Side-chain replacements in a minibinder against a Geodermatophilaceae polyketide cyclase

A leucine on a short loop, with an arginine on the strand to either side, is the most distinctive residue of this site on a polyketide cyclase from Geodermatophilaceae. The binder is a helical protein of 87 residues. All structures and binding outcomes described here come from computation, and none has been measured.

Target sequence, possibly one domain of the protein: MAKIDTSIEVNASREQVFEALTDLDLLPVWSTITVETHGTPRKPIEEGDTFVQTLRVLGRNLESTWGVTQLQRPQRVSYSSEAPGGGMLRMVQTVEEADGGSRVVVELDYELPGGLVGELFDSAYAERRNERELEHSLHNLKELIEARASR

Starting binder: MSEEEFEEIKEELLEEYSEGLPLLVLYAYQESKEKNMSEEEIYRDVVENVENYLKEEAPSEFSEEDYEEVKEELVEMFMERLEKVRQ

A model of the two together, with the target as the first chain:
Amino acid sequence: MAKIDTSIEVNASREQVFEALTDLDLLPVWSTITVETHGTPRKPIEEGDTFVQTLRVLGRNLESTWGVTQLQRPQRVSYSSEAPGGGMLRMVQTVEEADGGSRVVVELDYELPGGLVGELFDSAYAERRNERELEHSLHNLKELIEARASR
Amino acid sequence: MSEEEFEEIKEELLEEYSEGLPLLVLYAYQESKEKNMSEEEIYRDVVENVENYLKEEAPSEFSEEDYEEVKEELVEMFMERLEKVRQ
């Protein structure tokens, strides 16, 4: 199982941040690896809602159906998707209070099929480039939220 | 670009690609089964996606020879891993 996390501070209330995070039509706007979303549910989203997300990873488009698995407004939302071969992708987004605003923490977990993990992965997904993509995405998110908050 | 700069960038590209390759291979394998792709179609798909990666990440300073060297290595890496998944 591989795990990536990173965080950023945002000058906005937890409610403002959470609203942006859970507006799934905004994913292509701020996430550097999200090409598009479709089939997005009516706002506000609820546990059990699904949507389709196309990610761009290392030159390849990866399309999958994602579900909202846990929702605790305004501090936490979890999404998951089934990967080819029976693996799982999971994203957890947490919004914490911080001095003068909020702190967004994003965790990405994935588990690939056991046979593939045991044979094909001698090394874990190294985090350096993917962490930088996530950091860039969080900076985009910060700019988006702060612009909306300032009107 | 200097040979030293090229080798450093090549190493970074190969390392980055190899780290994400397991996921890419699973998706390629699933797609190949769903579309009943021939060996030639699979190879062309891999080449196209490697070319997309290099179009996005390779510096413009790569010579044609440098580009082809990295491309050939990435395609070989993908195909080796894909063959392991198919059995």
């Amino acid at each position: 199982m591989a795990k990536i996390d990173t965080s950023i501070e945002v000058n906005a209330s937890r409610e403002q941040v959470f609203e942006a995070l859970t507006d799934l039509d905004l994913l292509p706007v701020w996430s550097t690896i999200t090409v598009e979303t479709h089939g997005t549910p009516r706002k506000p989203i609820e546990e059990g809602d699904t949507f389709v997300q196309t990610l761009r990873v290392l030159g390849r488009n990866l399309e999958s159906t994602w579900g909202v698995t846990q929702l605790q407004r305004p501090q936490r939302v979890s999404y998951s998707s089934e990967a080819p071969g029976g693996g799982m992708l999971r994203m957890v987004q947490t919004v914490e209070e911080a001095d003068g605003g909020s702190r967004v923490v994003v965790e990405l977990d994935y588990e690939l099929p056991g046979g593939l993990v045991g044979e094909l992965f001698d090394s874990a997904y190294a985090e350096r480039r993917n962490e930088r993509e996530l950091e860039h995405s969080l900076h985009n998110l910060k700019e988006l939220i702060e612009a909306r908050a300032s009107r | 670009m200097s040979e030293e700069e090229f080798e450093e960038i090549k190493e970074e590209l190969l390392e980055e690609y190899s780290e994400g390759l397991p996921l890419l291979v699973l998706y390629a394998y699933q797609e190949s089964k769903e579309k009943n792709m021939s060996e030639e179609e699979i190879y062309r798909d891999v080449v196209e996606n490697v070319e997309n990666y290099l179009k996005e990440e390779a510096p413009s300073e790569f010579s044609e020879e440098d580009y082809e060297e990295v491309k050939e290595e990435l395609v070989e890496m993908f195909m080796e891993r894909l063959e392991k998944v198919r059995q």

The leucine is target L58, and the arginines are R56 and R60. Binder helix 1 runs across this loop and also reaches target P84 and the stretch from P113 to R129, while helix 2 lies along the loop and helix 3 meets target L120. Each variant is made from the running best, initially the starting binder, and compared with it. Replacements always refer to the binder.

E31L replaces a helix 1 glutamate that forms a salt bridge with target R60. It would seem from the prediction that E31L leaves affinity for the target lower, and it is not kept. The leucine only grazes R60, and although binder Q30 gains a hydrogen bond to the backbone of target G85, this probably does not repay the lost charge pair.

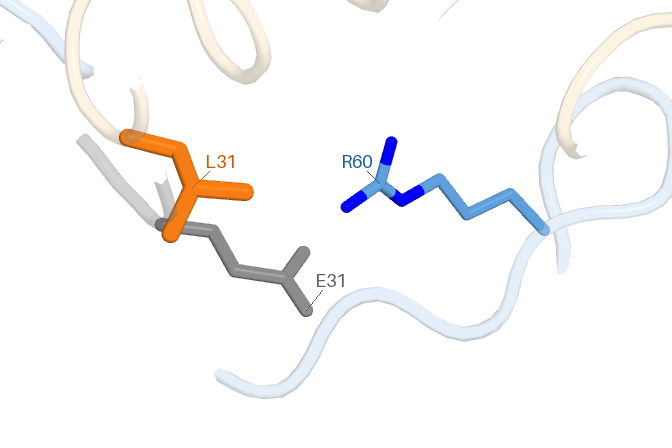
E31L beside target R60, with the old side chain gray, the new one orange and target residues blue. In every panel, a dashed line is a polar contact in that particular model; the text goes by what most predictions agree on, which may be fewer bonds.

E56Y/E57K/R81L alters two helix 2 glutamates, paired with target R56 and R129 respectively, and a helix 3 arginine that brushes target L120. When these are introduced into the running best, predicted binding is greatly weakened, and they are dropped. The complex cannot be modelled reliably. Removing both salt bridges and setting a lysine near R129 is a plausible cause, though R81L may contribute.

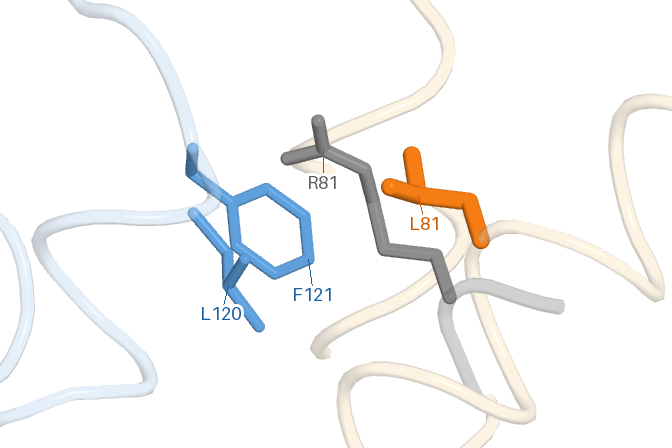
R81L with target L120 and F121.

In L26W/D45W/R81N, the original L26 rests against target P113 and L116, D45 pairs with target R60, and R81 lies at the edge of target L120. The variant shows far poorer computed binding and is set aside. No dependable arrangement emerges, so crowding by tryptophan and the loss of a partner for R60 are only candidate explanations.

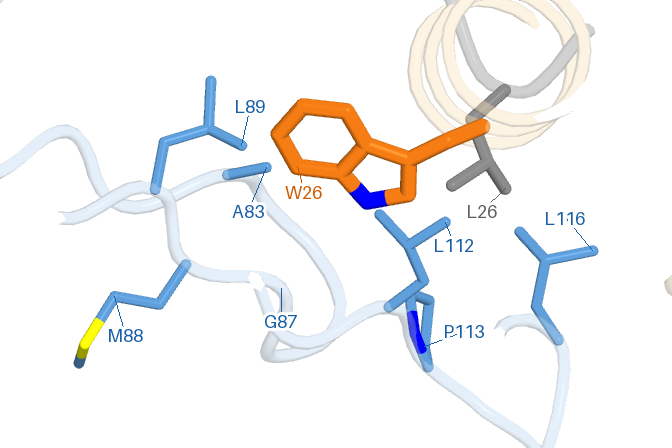
L26W among target residues including L89, L112, P113 and L116.

G20V/Y53W enlarges a glycine just within reach of target L58 and Y125, and a tyrosine lying against L58. Seemingly, the variant's modelled affinity is about the same as that of the running best, which stays in place. V20 meets target L58, Y125 and A126, and W53 keeps L58 while adding a hydrogen bond to Y125. However, the binder shifts and its E16 loses target L58 and R129, so gains and losses may cancel.

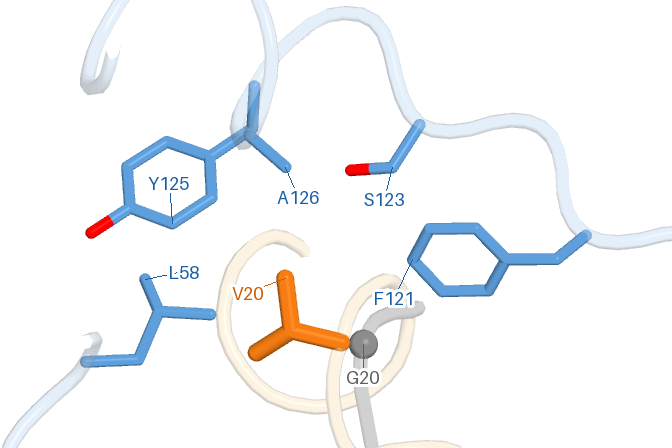
G20V with target L58, F121, Y125 and A126, the old binder superposed on the new pose.

E16Y replaces a helix 1 glutamate that touches target L58 and forms a salt bridge with R129. In the prediction, E16Y leaves the binder holding the target more tightly, and it becomes the running best. The tyrosine retains both neighbors, extends to target F121, Y125 and A126, and hydrogen-bonds to N130. An aromatic ring covering this partly nonpolar surface is apparently worth more than the charge pair, perhaps because binder E57 is also available to R129.

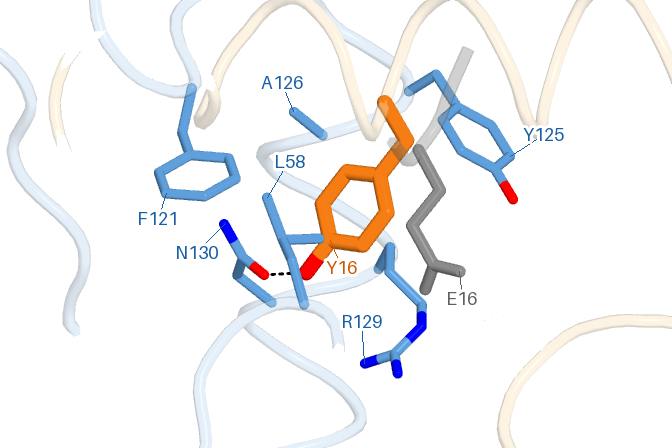
E16Y with target L58, F121, Y125, A126, R129 and N130.

L23F/N52R/E56N changes a leucine set against target L62, L89 and L120, an asparagine beside target R56 and G59, and the glutamate paired with R56. It would seem that these leave predicted affinity much lower, and none is retained. With no trustworthy model of the complex, the cause is uncertain, but the variant removes an acid and adds a positive charge near R56, which could repel it.

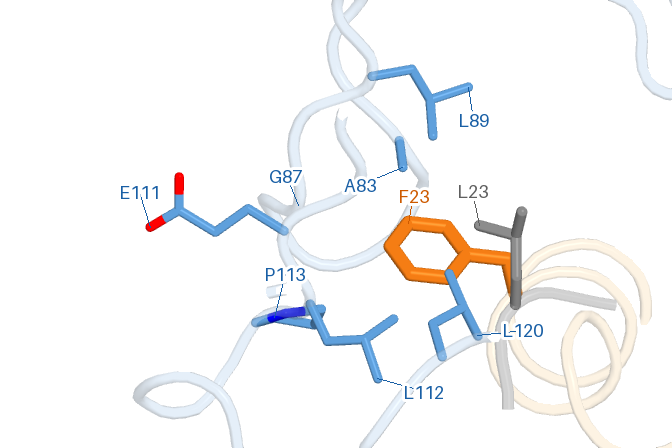
L23F with target L89, L112, P113 and L120, the variant superposed on the earlier design's pose.

Y17D/L23I/Y27F involves three helix 1 residues: Y17 contacts target L58, L23 contacts L62, L89 and L120, and Y27 contacts L62, A83 and P84. When the set is introduced, computed binding is sharply weakened, and the running best stands. The binder's placement becomes uncertain. Aspartate is a poor substitute for a ring against leucine, although the two conservative replacements may also matter.

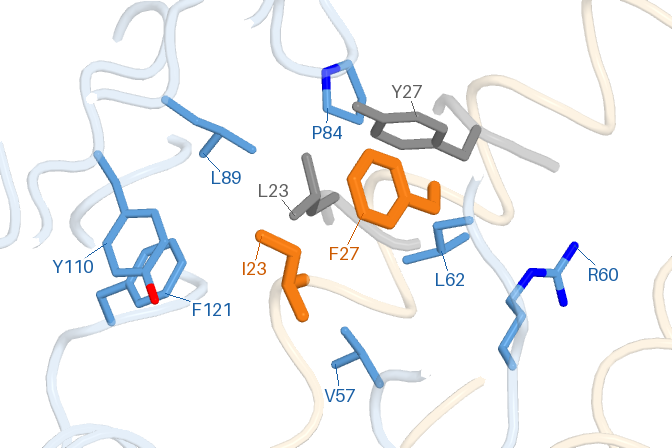
Y27F and L23I with target residues including L62, P84, L89 and Y110.

E19G/G20N/A28V removes a glutamate that touches target F121 and hydrogen-bonds to D122 and S123, and enlarges two small residues, G20 near target L58, L120 and F121, and A28 near R60. The variant shows better predicted binding, and all three replacements are carried forward. G19 preserves a backbone-to-backbone hydrogen bond with F121, N20 lies against L58 and F121 and hydrogen-bonds to target N130, and V28 reaches R60. Binder Y16 gives up F121, A126 and N130, while L26 gains target L112. Closer filling of the interface may explain the gain, but no single replacement can be credited.

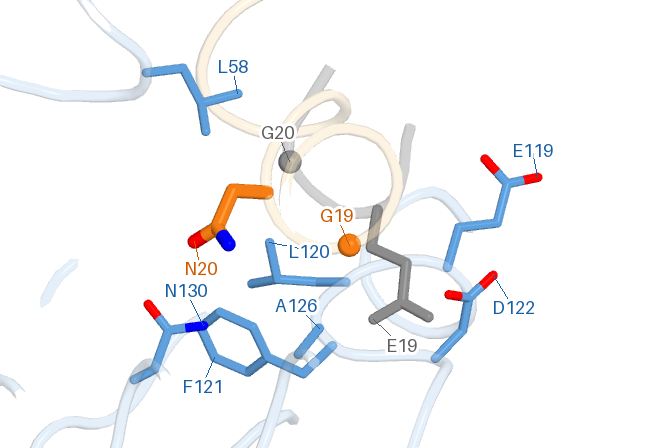
E19G and G20N with target residues including L58, F121, D122 and N130.

E12W replaces a helix 1 glutamate lying against target Y125. Seemingly, the variant's computed affinity is lower than that of the running best, so the glutamate stays. Tryptophan touches the same tyrosine and finds no new partner, and the contacts do not explain the decline.

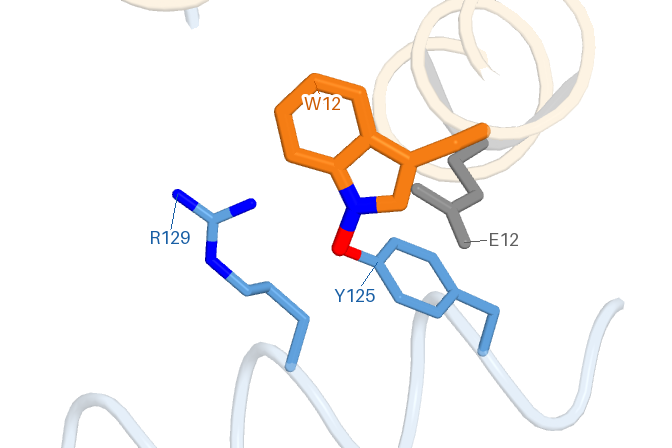
E12W with target Y125 and R129.

In E15G/P22T/Y53E, the outgoing residues contact target Y125 (E15), E119 and L120 (P22), and L58 (Y53). The set probably leaves the binder attached far less tightly, according to the prediction, and is discarded. No binding geometry is well supported. Glycine may destabilize helix 1, and glutamate offers L58 a charge in place of a ring, but these effects cannot be separated from P22T.

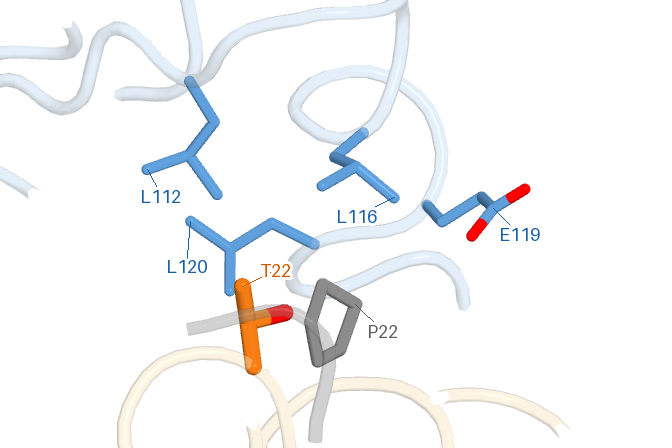
P22T with target L112, L116, E119 and L120, the variant superposed on the earlier design's pose.

L26Q/Y53P replaces the leucine that now spans target P84, L112, P113 and L116, together with the tyrosine against L58. It would seem that the pair leaves modelled affinity much lower, and it is not adopted. Q26 keeps only P84, and the backbone bond of binder G19 moves from target F121 to D122. P53 still touches L58, but proline may distort helix 2, compounding the loss of nonpolar contact at position 26.

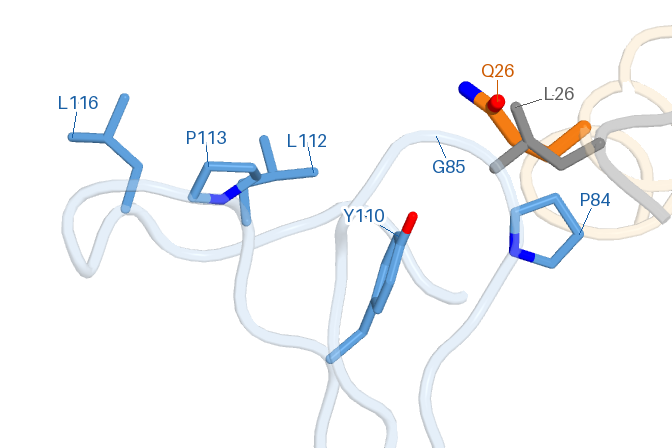
L26Q with target residues including P84, L112, P113 and L116.

Q30A shortens a helix 1 glutamine that rests on target P84. When it is introduced, predicted binding is left essentially unchanged, and the running best keeps its glutamine. Alanine still reaches P84, suggesting that the amide adds little here.

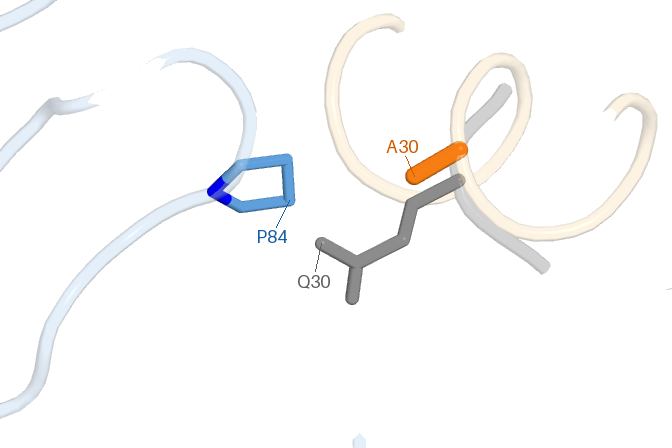
Q30A beside target P84.

L26T/E56A/E57D shortens the leucine against target P84, L112, P113 and L116 and the glutamates paired with R56 and R129. The variant shows poorer computed binding and is dropped. D57 maintains its salt bridge, but A56 has no lasting target contact, T26 keeps only P84, and binder G19 loses its bond to target F121. The uncovered nonpolar patch and the unpaired R56 are both likely costs.

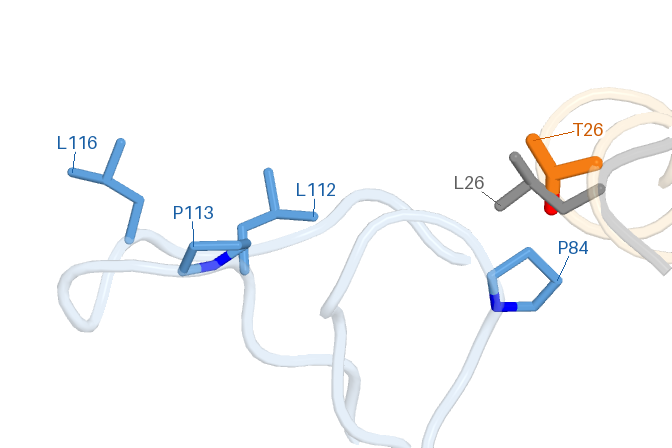
L26T with target P84, L112, P113 and L116.

E12Q/E15W/L24I changes two glutamates against target Y125 and a leucine against L58, R60 and L62. Seemingly, the variant's predicted affinity falls below that of the running best, which is retained. Q12 and W15 both keep Y125, W15 adds target S123, and I24 exchanges R60 for V57. These modest differences give no clear reason for the loss.

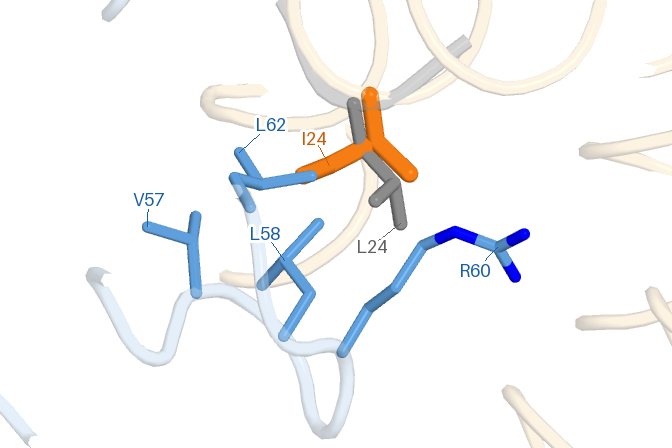
L24I with target V57, L58, R60 and L62.

In Y17F/N20E/N52E, the original Y17 touches target L58, N20 touches L58 and F121 and bonds to N130, and N52 touches G59. The set probably leaves the binder less tightly bound in the model, and is not carried forward. F17 keeps L58 and E52 gains a salt bridge with target R56, but E20 trades F121 and N130 for contact with R129. Binder E12 and Y16 also lose target Y125, and G19 loses its F121 bond, so disturbance along helix 1 may outweigh the new charge pair.

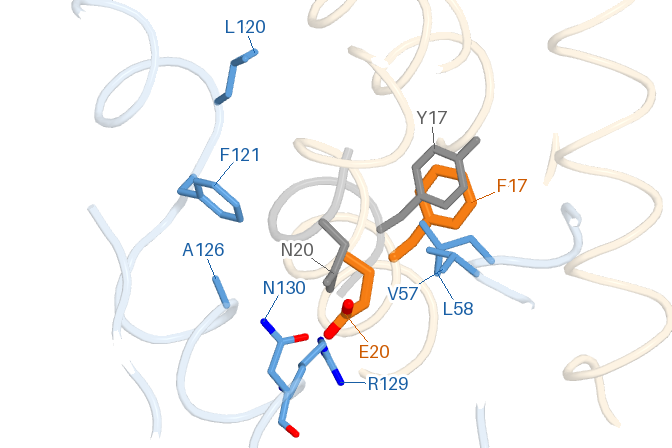
N20E and Y17F with target residues including L58, F121, R129 and N130.

Y17M/Q30W/N49D replaces the tyrosine against target L58, the glutamine on P84, and a helix 2 asparagine that lies against R60 and bonds to the L58 backbone. It would seem that these leave computed affinity far lower, and they are rejected. M17 keeps L58, D49 forms a salt bridge with R60 but loses the backbone bond, and W30 leaves P84 for target S81, E82 and A83. Binder G19 and N20 both lose target F121, possibly because the bulky tryptophan displaces helix 1.

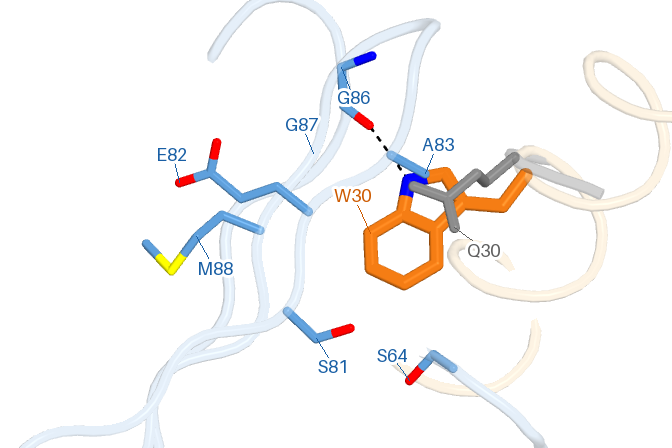
Q30W with target residues including S81, E82, A83 and G86, the old binder superposed on the new pose.

E15L/L23V/Y53V alters E15, against target Y125, L23, now only loosely near L89, Y110, L112 and L120, and Y53, against L58. When these are introduced, predicted binding is greatly weakened, and the running best is unchanged. L15 keeps Y125 and adds a backbone hydrogen bond with target S123, V23 meets Y110, and V53 still touches L58. Yet binder G19, P22 and L26 lose target F121, E119 and L112 respectively. Valine is small and poorly suited to helices, which may unsettle the binding face.

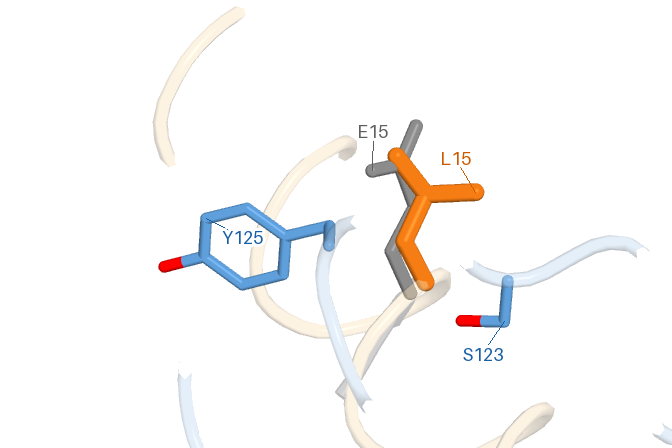
E15L with target S123 and Y125.

L23S/N49L/R81K changes that loosely held leucine, the asparagine at target L58 and R60, and an arginine now paired with target E119. The variant shows much poorer modelled binding and is set aside. The prediction settles on no credible complex. Serine may leave a polar gap in nonpolar surroundings, and leucine cannot make a side-chain hydrogen bond, but the individual effects are unresolved.

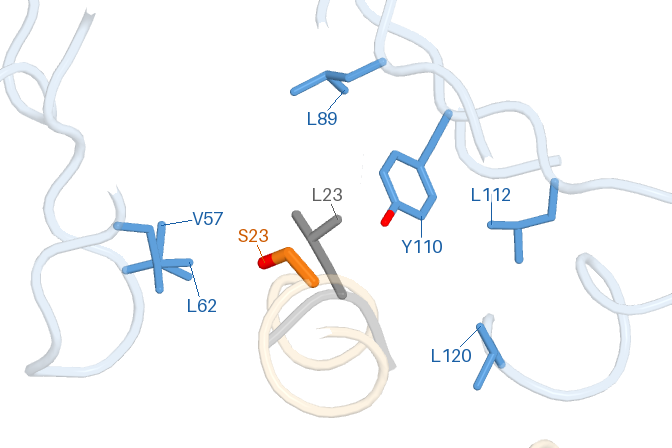
L23S with target residues including L62, L89, Y110, L112 and L120.

S18A/N49S replaces a helix 1 serine at the fringe of target E119 and the asparagine that contacts R60 and the L58 backbone. Seemingly, the variant's predicted affinity is higher than that of the running best, and it takes over that role. A18 remains marginal to E119, and S49 keeps R60 without the backbone bond. The contacts do not account for the gain, though alanine may stabilize the helix.

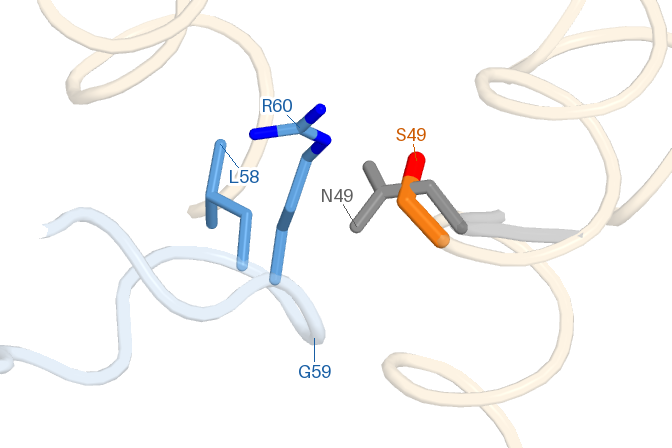
N49S with target L58, G59 and R60.

The best design overall carries E16Y/S18A/E19G/G20N/A28V/N49S. It is predicted to bind far better than the starting binder, and its interface is modelled with confidence.

Final binder: MSEEEFEEIKEELLEYYAGNLPLLVLYVYQESKEKNMSEEEIYRDVVESVENYLKEEAPSEFSEEDYEEVKEELVEMFMERLEKVRQ

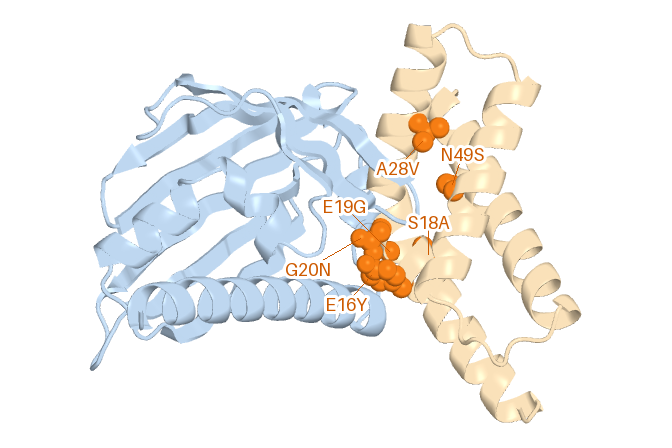
The whole final complex, with the target pale blue, the binder pale orange and side chains that differ from the start as orange spheres.

The predictions favor a binder that surrounds target L58 with uncharged side chains, here Y16, Y17, N20, L24 and Y53. The clearest single gain is tyrosine at position 16, which also covers target Y125 and R129, and large rings appear to suit position 53. Glycine at 19 and asparagine at 20, favored together with valine at 28, sit closely against target F121. Further along, binder P22 meets target L120, L26 covers P84, L112, P113 and L116, and Y27 spans L62 and P84. Position 30 tolerates alanine.

Around this core, the predictions favor acids facing the target's arginines, with E31 and D45 at R60, E56 at R56 and E57 at R129, while binder R81 pairs with target E119. They argue against leucine at 31 and tryptophan at 12. Replacing L23, L26, E56 or R81, or removing the ring at 53, also looks unfavorable, with the caution that each was tested only alongside other replacements. An added salt bridge is not enough when helix 1 loses contact with the target around F121.